Side-chain changes in a minibinder against BamC

The site on BamC, a subunit of the beta-barrel assembly machine from Aidingimonas, posed a mixed chemical problem. A helix, a neighbouring strand and their adjoining loops presented leucines, valines and alanines interspersed with aspartates and exposed backbone. A binder had to cover the nonpolar surface while leaving the polar groups with partners, either its own side chains or water.

The target sequence, possibly a single domain of the protein: MKGRFLIPSMLLMLAVTGCTTTPLPEQPRAQVMAVDAGAALQEAALMFADKGYVVRYADADLGRIDAERIGRPAYRVRLEVVEQGDRVLVSFSGRRGSQPIDPVSFDPLLAELQARLGRSP

The starting minibinder, 68 residues long: HPGRLSRRGRRRLRRRMRRALRFQLEIHLMALEYLLNRDPNPSPQTIRIIIAIIINIIITLIMIEAAE

Predicted starting complex, target first:
Amino acid sequence: MKGRFLIPSMLLMLAVTGCTTTPLPEQPRAQVMAVDAGAALQEAALMFADKGYVVRYADADLGRIDAERIGRPAYRVRLEVVEQGDRVLVSFSGRRGSQPIDPVSFDPLLAELQARLGRSP
Amino acid sequence: HPGRLSRRGRRRLRRRMRRALRFQLEIHLMALEYLLNRDPNPSPQTIRIIIAIIINIIITLIMIEAAE
Repeated sequence: MKGRFLIPSMLLMLAVTGCTTTPLPEQPRAQVMAVDAGAALQEAALMFADKGYVVRYADADLGRIDAERIGRPAYRVRLEVVEQGDRVLVSFSGRRGSQPIDPVSFDPLLAELQARLGRSP
Repeated sequence: HPGRLSRRGRRRLRRRMRRALRFQLEIHLMALEYLLNRDPNPSPQTIRIIIAIIINIIITLIMIEAAE
């Protein structure tokens, strides 16, 4: 191998280290919760309303809610709930204007949602 | 075009769409009731959200009728 593949290998290694020339896609932040999927969707909708979001799309079969907080910039957040037996995987992702929201910034929303679901009668 | 889906598949898709729209309506009504009952003196921002929810309810009802 006379170095014909050295350039592709170096380029692959650089890509693995996180160098990119394109905007990153939305990356989700997820947590497993021992709750009912319908309850998670309903309580998330109330939490969104509390925080000034308006739900734009909701689908119980897909387990999805899209919510938007109007402003400069607008926040567009997607909640997804995937059933995993007696548990659900809850994930948030979204954009602030045109920029993906850092997934770790969703940790407070995940914690609050879990706390709300633990308080429901 | 209908050629992509069988007649049974089209009815299933229509049923799924109507179910999704009714769930969305439920979510909007629930959010509206919650916000109206949370604070007797809502902020201007909360009032804007309530108006947006009412508009979404109207749009969702129109879409439900169109899906019939």

All structures and outcomes described here came from computation, so they are plausible predictions that no measurement has verified.

At the start, the binder's first helix laid F23, I27, H28, M30, Y34 and L35 against the site, flanked by salt bridges from R19 to target D61 and from R38 to target D50. The second helix placed I49 and A52 against target V54, while its N56 hydrogen-bonded to the backbone of target V55. A script chose the changes, and each variant was made from and compared with the best design up to that point, called the reference.

1. The R38K substitution was predicted to enhance affinity for the target. In the binder's first helix, R38 had formed a salt bridge with target D50, and lysine kept that pairing. Its more compact charged group may have suited the approach to the carboxylate, but the contacts themselves did not explain the gain. K38 was carried forward in the new reference.

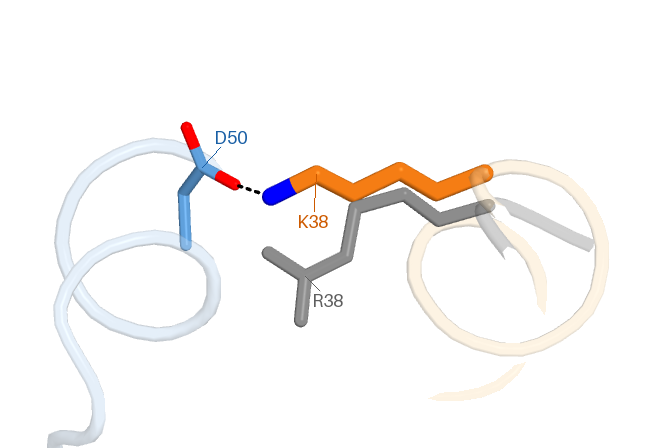
Close-up of binder change R38K, with the old side chain in gray, the new one in orange and target D50 in blue. Here and below, any dashes link polar atoms that lie close in one sampled model; the discussion ignores those that don't recur across predictions.

2. The I53A change was classed as strongly affinity-reducing in the prediction. Neither isoleucine nor alanine at this position in the binder's second helix kept up any contact with the target. Binder K38 gained a hydrogen bond to the backbone of target D50, which evidently did not compensate. One possibility is that the isoleucine supported the packing between the binder's helices, and that alanine left a gap. I53 was retained.

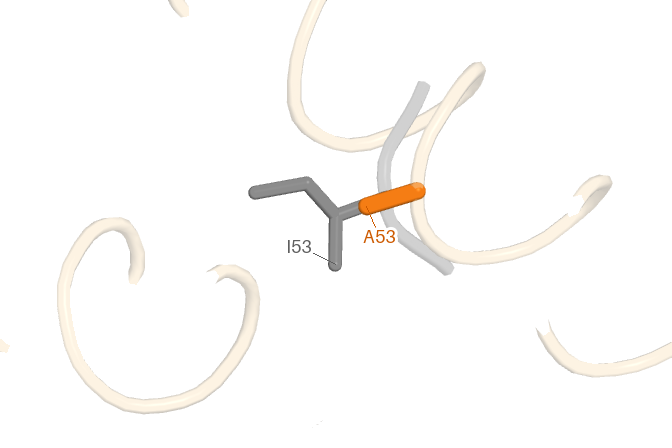
Close-up of binder change I53A, with no target residue near enough to be drawn.

3. The F23Y variant was predicted to bind the target far worse. F23, in the binder's first helix, had rested against target L41, A58, D59 and A60, bridging the helix and the end of the strand. With tyrosine, the binder could not be placed reliably, so there were no new contacts to interpret. The added hydroxyl may have found too little room or no polar partner. The reference kept F23.

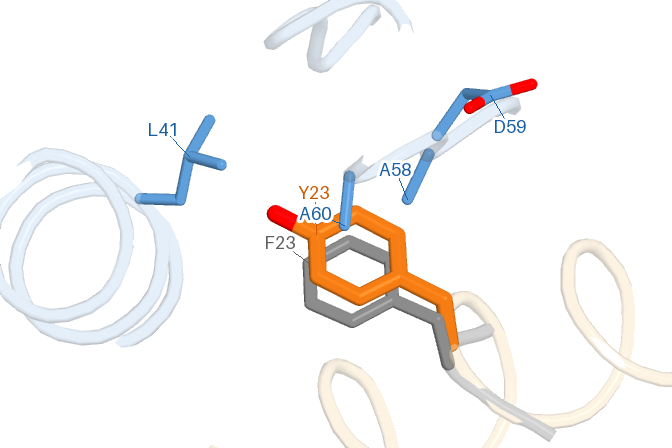
Binder change F23Y, laid onto the earlier design's pose, with target L41, A58, D59 and A60.

4. For predicted binding to the target, E26R was inconsequential. The glutamate in the binder's first helix had hydrogen-bonded to target Q42, whereas arginine only grazed that residue. Since both the lost bond and the reversed charge were tolerated, this contact probably contributed little, as is common where water can take a partner's place. E26 stayed.

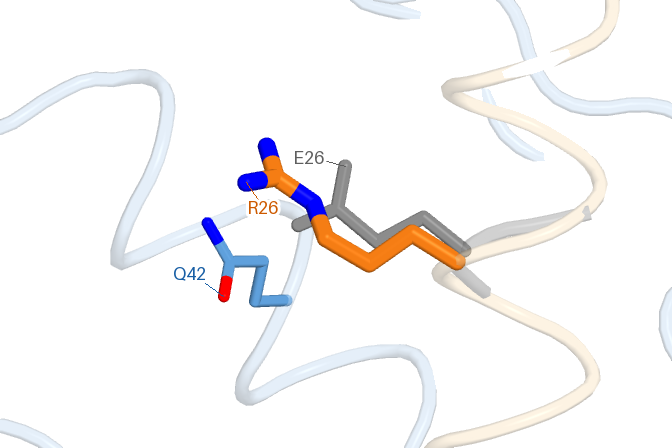
Close-up of binder change E26R beside target Q42.

5. With I49V, predicted binding went up sharply. Isoleucine in the binder's second helix had lain against target G52 and V54, where the loop enters the strand, and valine touched the same residues. The contacts therefore did not account for so large a gain. Valine keeps the branched, nonpolar character with one carbon fewer, which may have let the helix settle more comfortably against the target backbone. This variant, carrying K38 and V49, became the reference.

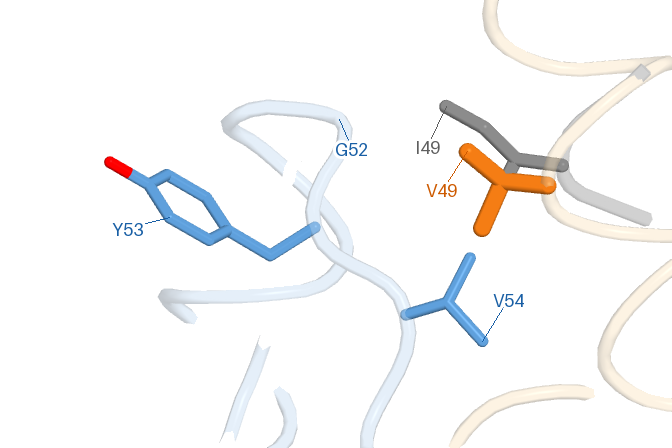
Close-up of binder change I49V with target G52, Y53 and V54.

6. For the F23H variant, binding was expected to be much weaker than the reference's. The phenylalanine's fit against target L41 and A58 through A60 gave way to a complex with no trustworthy arrangement. Histidine is flat and aromatic, but also smaller and more polar, which suggested that a ring alone was not enough for this patch. The change was discarded.

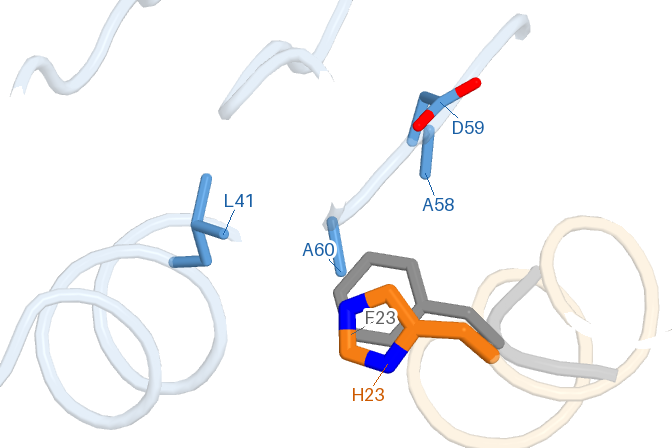
Binder change F23H, superposed on the earlier design's pose, with target L41, A58, D59 and A60.

7. The F23E substitution greatly reduced computed affinity for the target. The binder's position again became uncertain once the phenyl ring was gone. Had it stayed in place, glutamate would have brought a carboxylate against the nonpolar side chains of target L41, A58 and A60, and near the acidic D59. Lost packing, the cost of shedding water and charge repulsion could all have contributed. F23 remained.

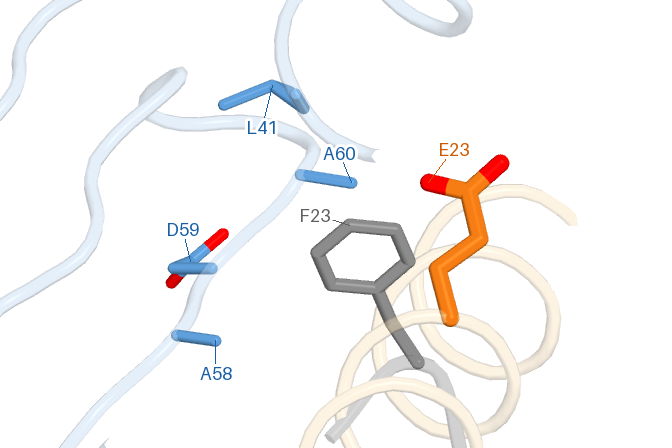
Close-up of binder change F23E with target L41, A58, D59 and A60.

8. The Q24F variant was predicted to bind the target better. In the starting design, this glutamine in the binder's first helix had hydrogen-bonded to the backbone of target A58, but in the reference it merely brushed target R56, Y57 and A58. Phenylalanine packed along target V55, R56 and Y57, and binder H28 gained a hydrogen bond to the backbone of target V55. The broad ring probably covered the strand more effectively than the flexible amide had. F24 joined K38 and V49 in the reference.

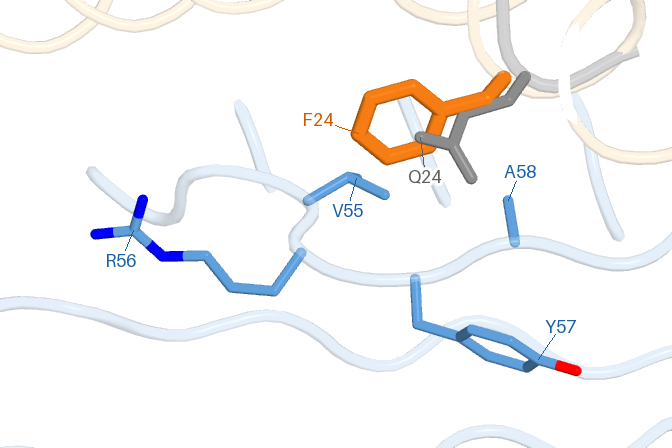
Close-up of binder change Q24F with target V55, R56, Y57 and A58.

9. The F23M change fell in the strongly affinity-reducing class, as modelled. Removing the ring that had covered target L41, A58, D59 and A60 left the binder without a dependable placement. Methionine is nonpolar, so added polarity could not be the whole explanation for the losses at this position. The patch seemed to need phenylalanine's rigid, flat shape as well as its hydrophobicity. The reference was unchanged.

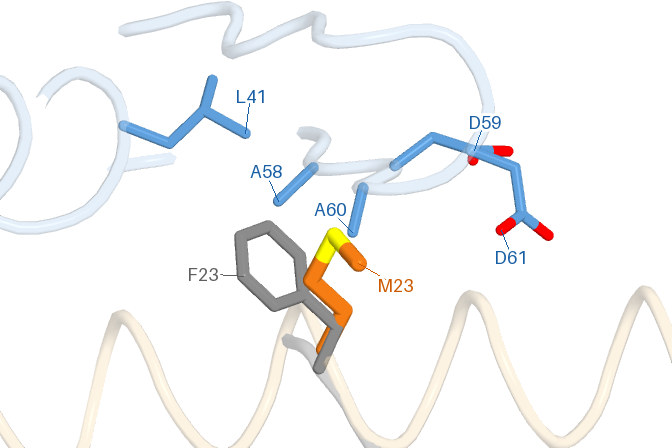
Binder change F23M, laid onto the earlier design's pose, with target L41, A58, D59, A60 and D61.

10. For modelled binding to the target, M30R made little difference. Methionine in the binder's first helix had leaned on Q42 and L46 of the target helix. Arginine still packed against target Q42 and added a hydrogen bond to it, but gave up the contact with target L46. A polar gain may thus have balanced a nonpolar loss. M30 was kept.

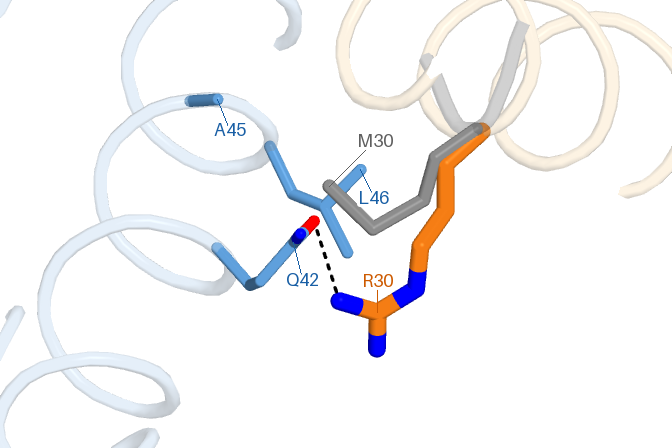
Close-up of binder change M30R with target Q42, A45 and L46.

11. With Q45E, predicted binding stayed about where it was. The glutamine, near the start of the binder's second helix, had rested on target G52, and glutamate instead formed a salt bridge with target R69. An ion pair at the edge of an interface often does little more than repay the cost of partly dehydrating its charges, which may have been the case here. The change was not adopted.

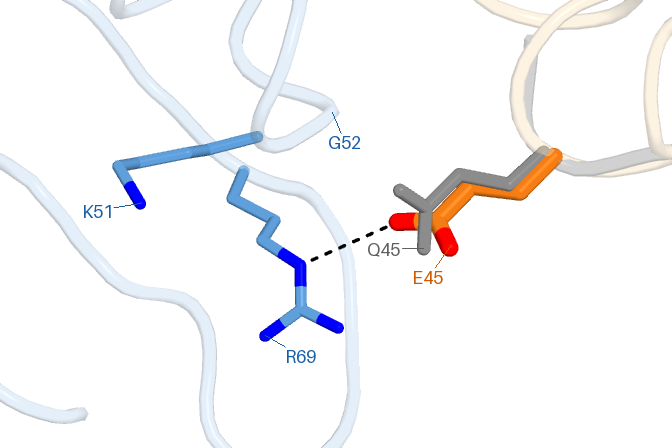
Close-up of binder change Q45E with target K51, G52 and R69.

12. For the R16Q variant, binding was expected to be on par with the reference's. Arginine in the binder's first helix had made only glancing contact with target D59 and L62, and glutamine made none that persisted. The position appeared to lie at the fringe of the site, where its positive charge added little. R16 stayed in place.

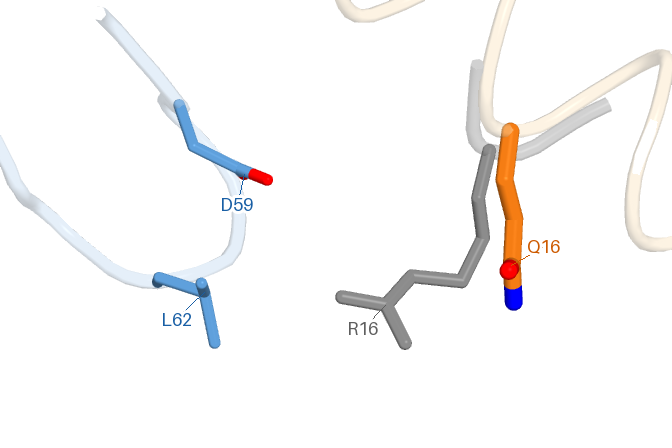
Close-up of binder change R16Q with target D59 and L62.

13. The M30Y substitution was essentially neutral with respect to predicted affinity. Tyrosine covered target Q42 and L46, as methionine had, and elsewhere binder R16 picked up a salt bridge with target D59, without a net benefit. Taken with the arginine variant, this suggested that binder position 30 could accommodate long side chains of quite different chemistry. The reference kept methionine.

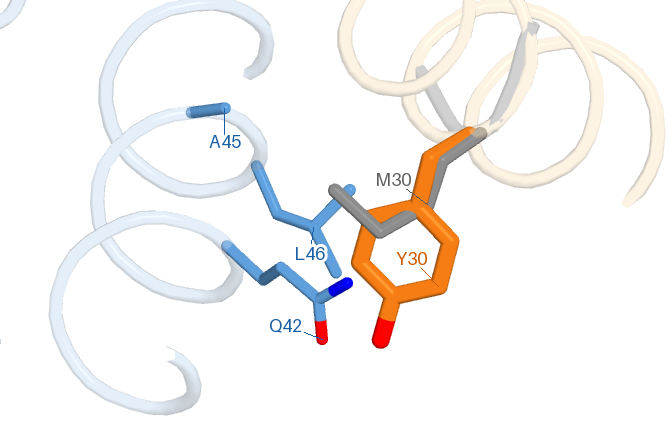
Close-up of binder change M30Y with target Q42, A45 and L46.

14. The prediction classed Y34F as affinity-neutral. Tyrosine in the binder's first helix had packed against target L46 and D50 and hydrogen-bonded to the latter, while phenylalanine preserved only the packing. Elsewhere, binder R16 gained a salt bridge with target D59, and binder Q45 lost its contact with target G52. The hydroxyl looked dispensable, although these accompanying shifts could have masked a modest contribution. Y34 was retained.

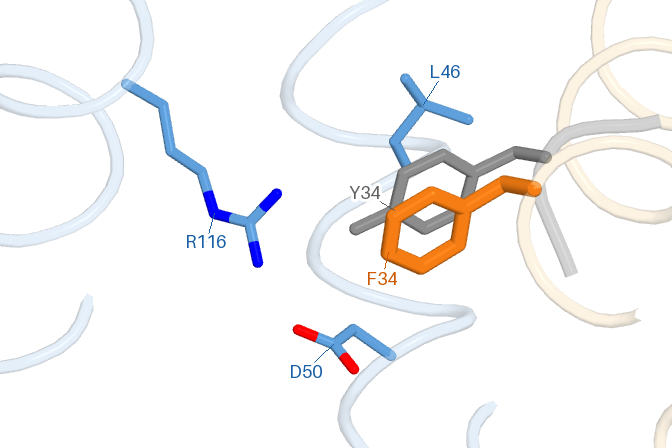
Close-up of binder change Y34F with target L46, D50 and R116.

15. The F23Y variant, now made on a reference containing V49 and F24, was again predicted to bind the target far worse. Where phenylalanine had sat against target L41, A58, D59 and A60, tyrosine yielded no well-defined complex. The gains elsewhere, even the one at the adjacent position, had apparently not made the hydroxyl tolerable. The change was dropped.

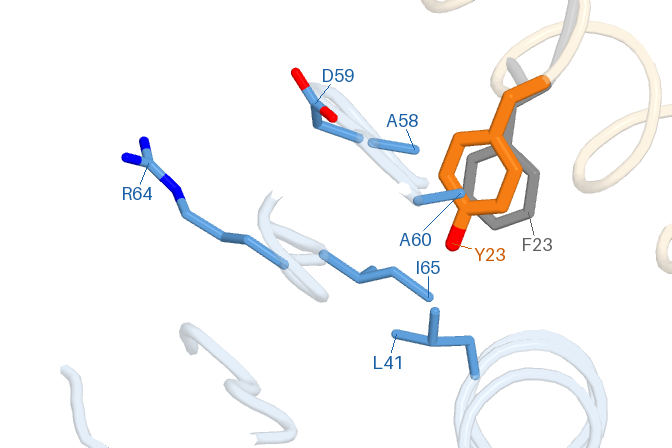
Binder change F23Y, superposed on the earlier design's pose, with target L41, A58, D59, A60, R64 and I65.

16. For computed binding to the target, F24Y was of little consequence. Tyrosine preserved the ring's packing along target V55, R56 and Y57 and added a hydrogen bond to the backbone of V55. At the same time, binder N56 lost its own bond to that residue's backbone, so one polar contact may simply have replaced another. The reference kept F24.

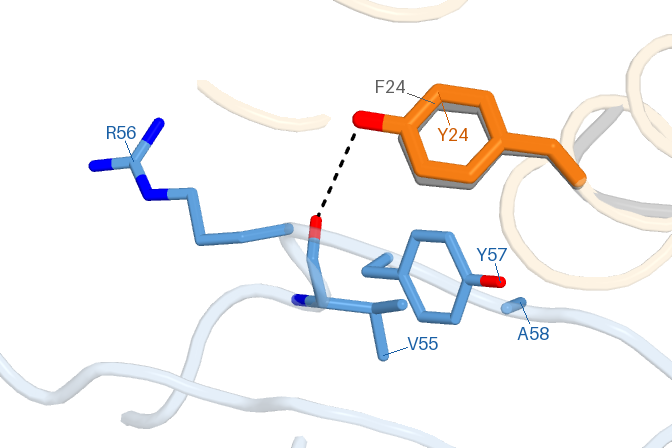
Close-up of binder change F24Y with target V55, R56, Y57 and A58.

The best design overall was the variant from trial 8, which combined R38K, I49V and Q24F. It was predicted to bind far better than the starting design, and its interface was modelled with confidence.

Its sequence: HPGRLSRRGRRRLRRRMRRALRFFLEIHLMALEYLLNKDPNPSPQTIRVIIAIIINIIITLIMIEAAE

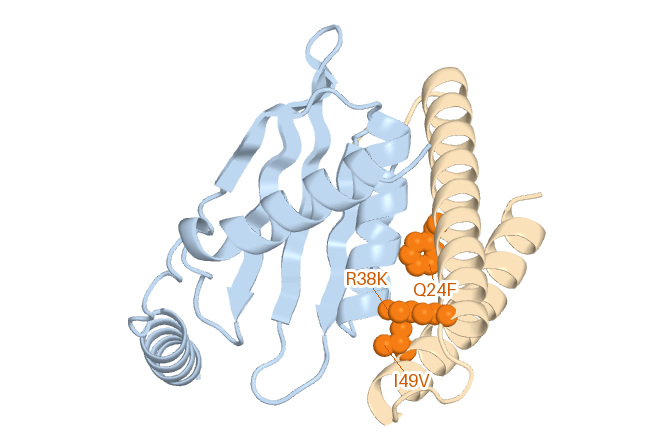
The whole final complex, with the target in pale blue, the binder in pale orange and the side chains changed by Q24F, R38K and I49V as orange spheres.

For this target, the predictions favored neighbouring aromatic rings on the binder's first helix. Position 23 called for phenylalanine against target L41 and A58 through A60, whereas position 24 accepted either phenylalanine or tyrosine along target V55 through Y57. On the second helix, they favored valine over isoleucine at position 49, facing target G52 and V54. Opposite target D50, lysine was preferred to arginine at binder position 38.

The rest of the modelled interface included packing from binder I27, L35 and A52, hydrogen bonds from binder H28 and N56 to the backbone of target V55, and the salt bridge from binder R19 to target D61. None of these was varied, so their individual importance remained unknown. Binder positions 16, 26, 30, 34 and 45 tolerated the replacements tried, and a new hydrogen bond or salt bridge did not guarantee a gain. What the predictions argued against was trimming binder I53 to alanine, despite its lack of lasting target contact, and exchanging binder F23 for a more polar ring, an acid or a flexible nonpolar chain.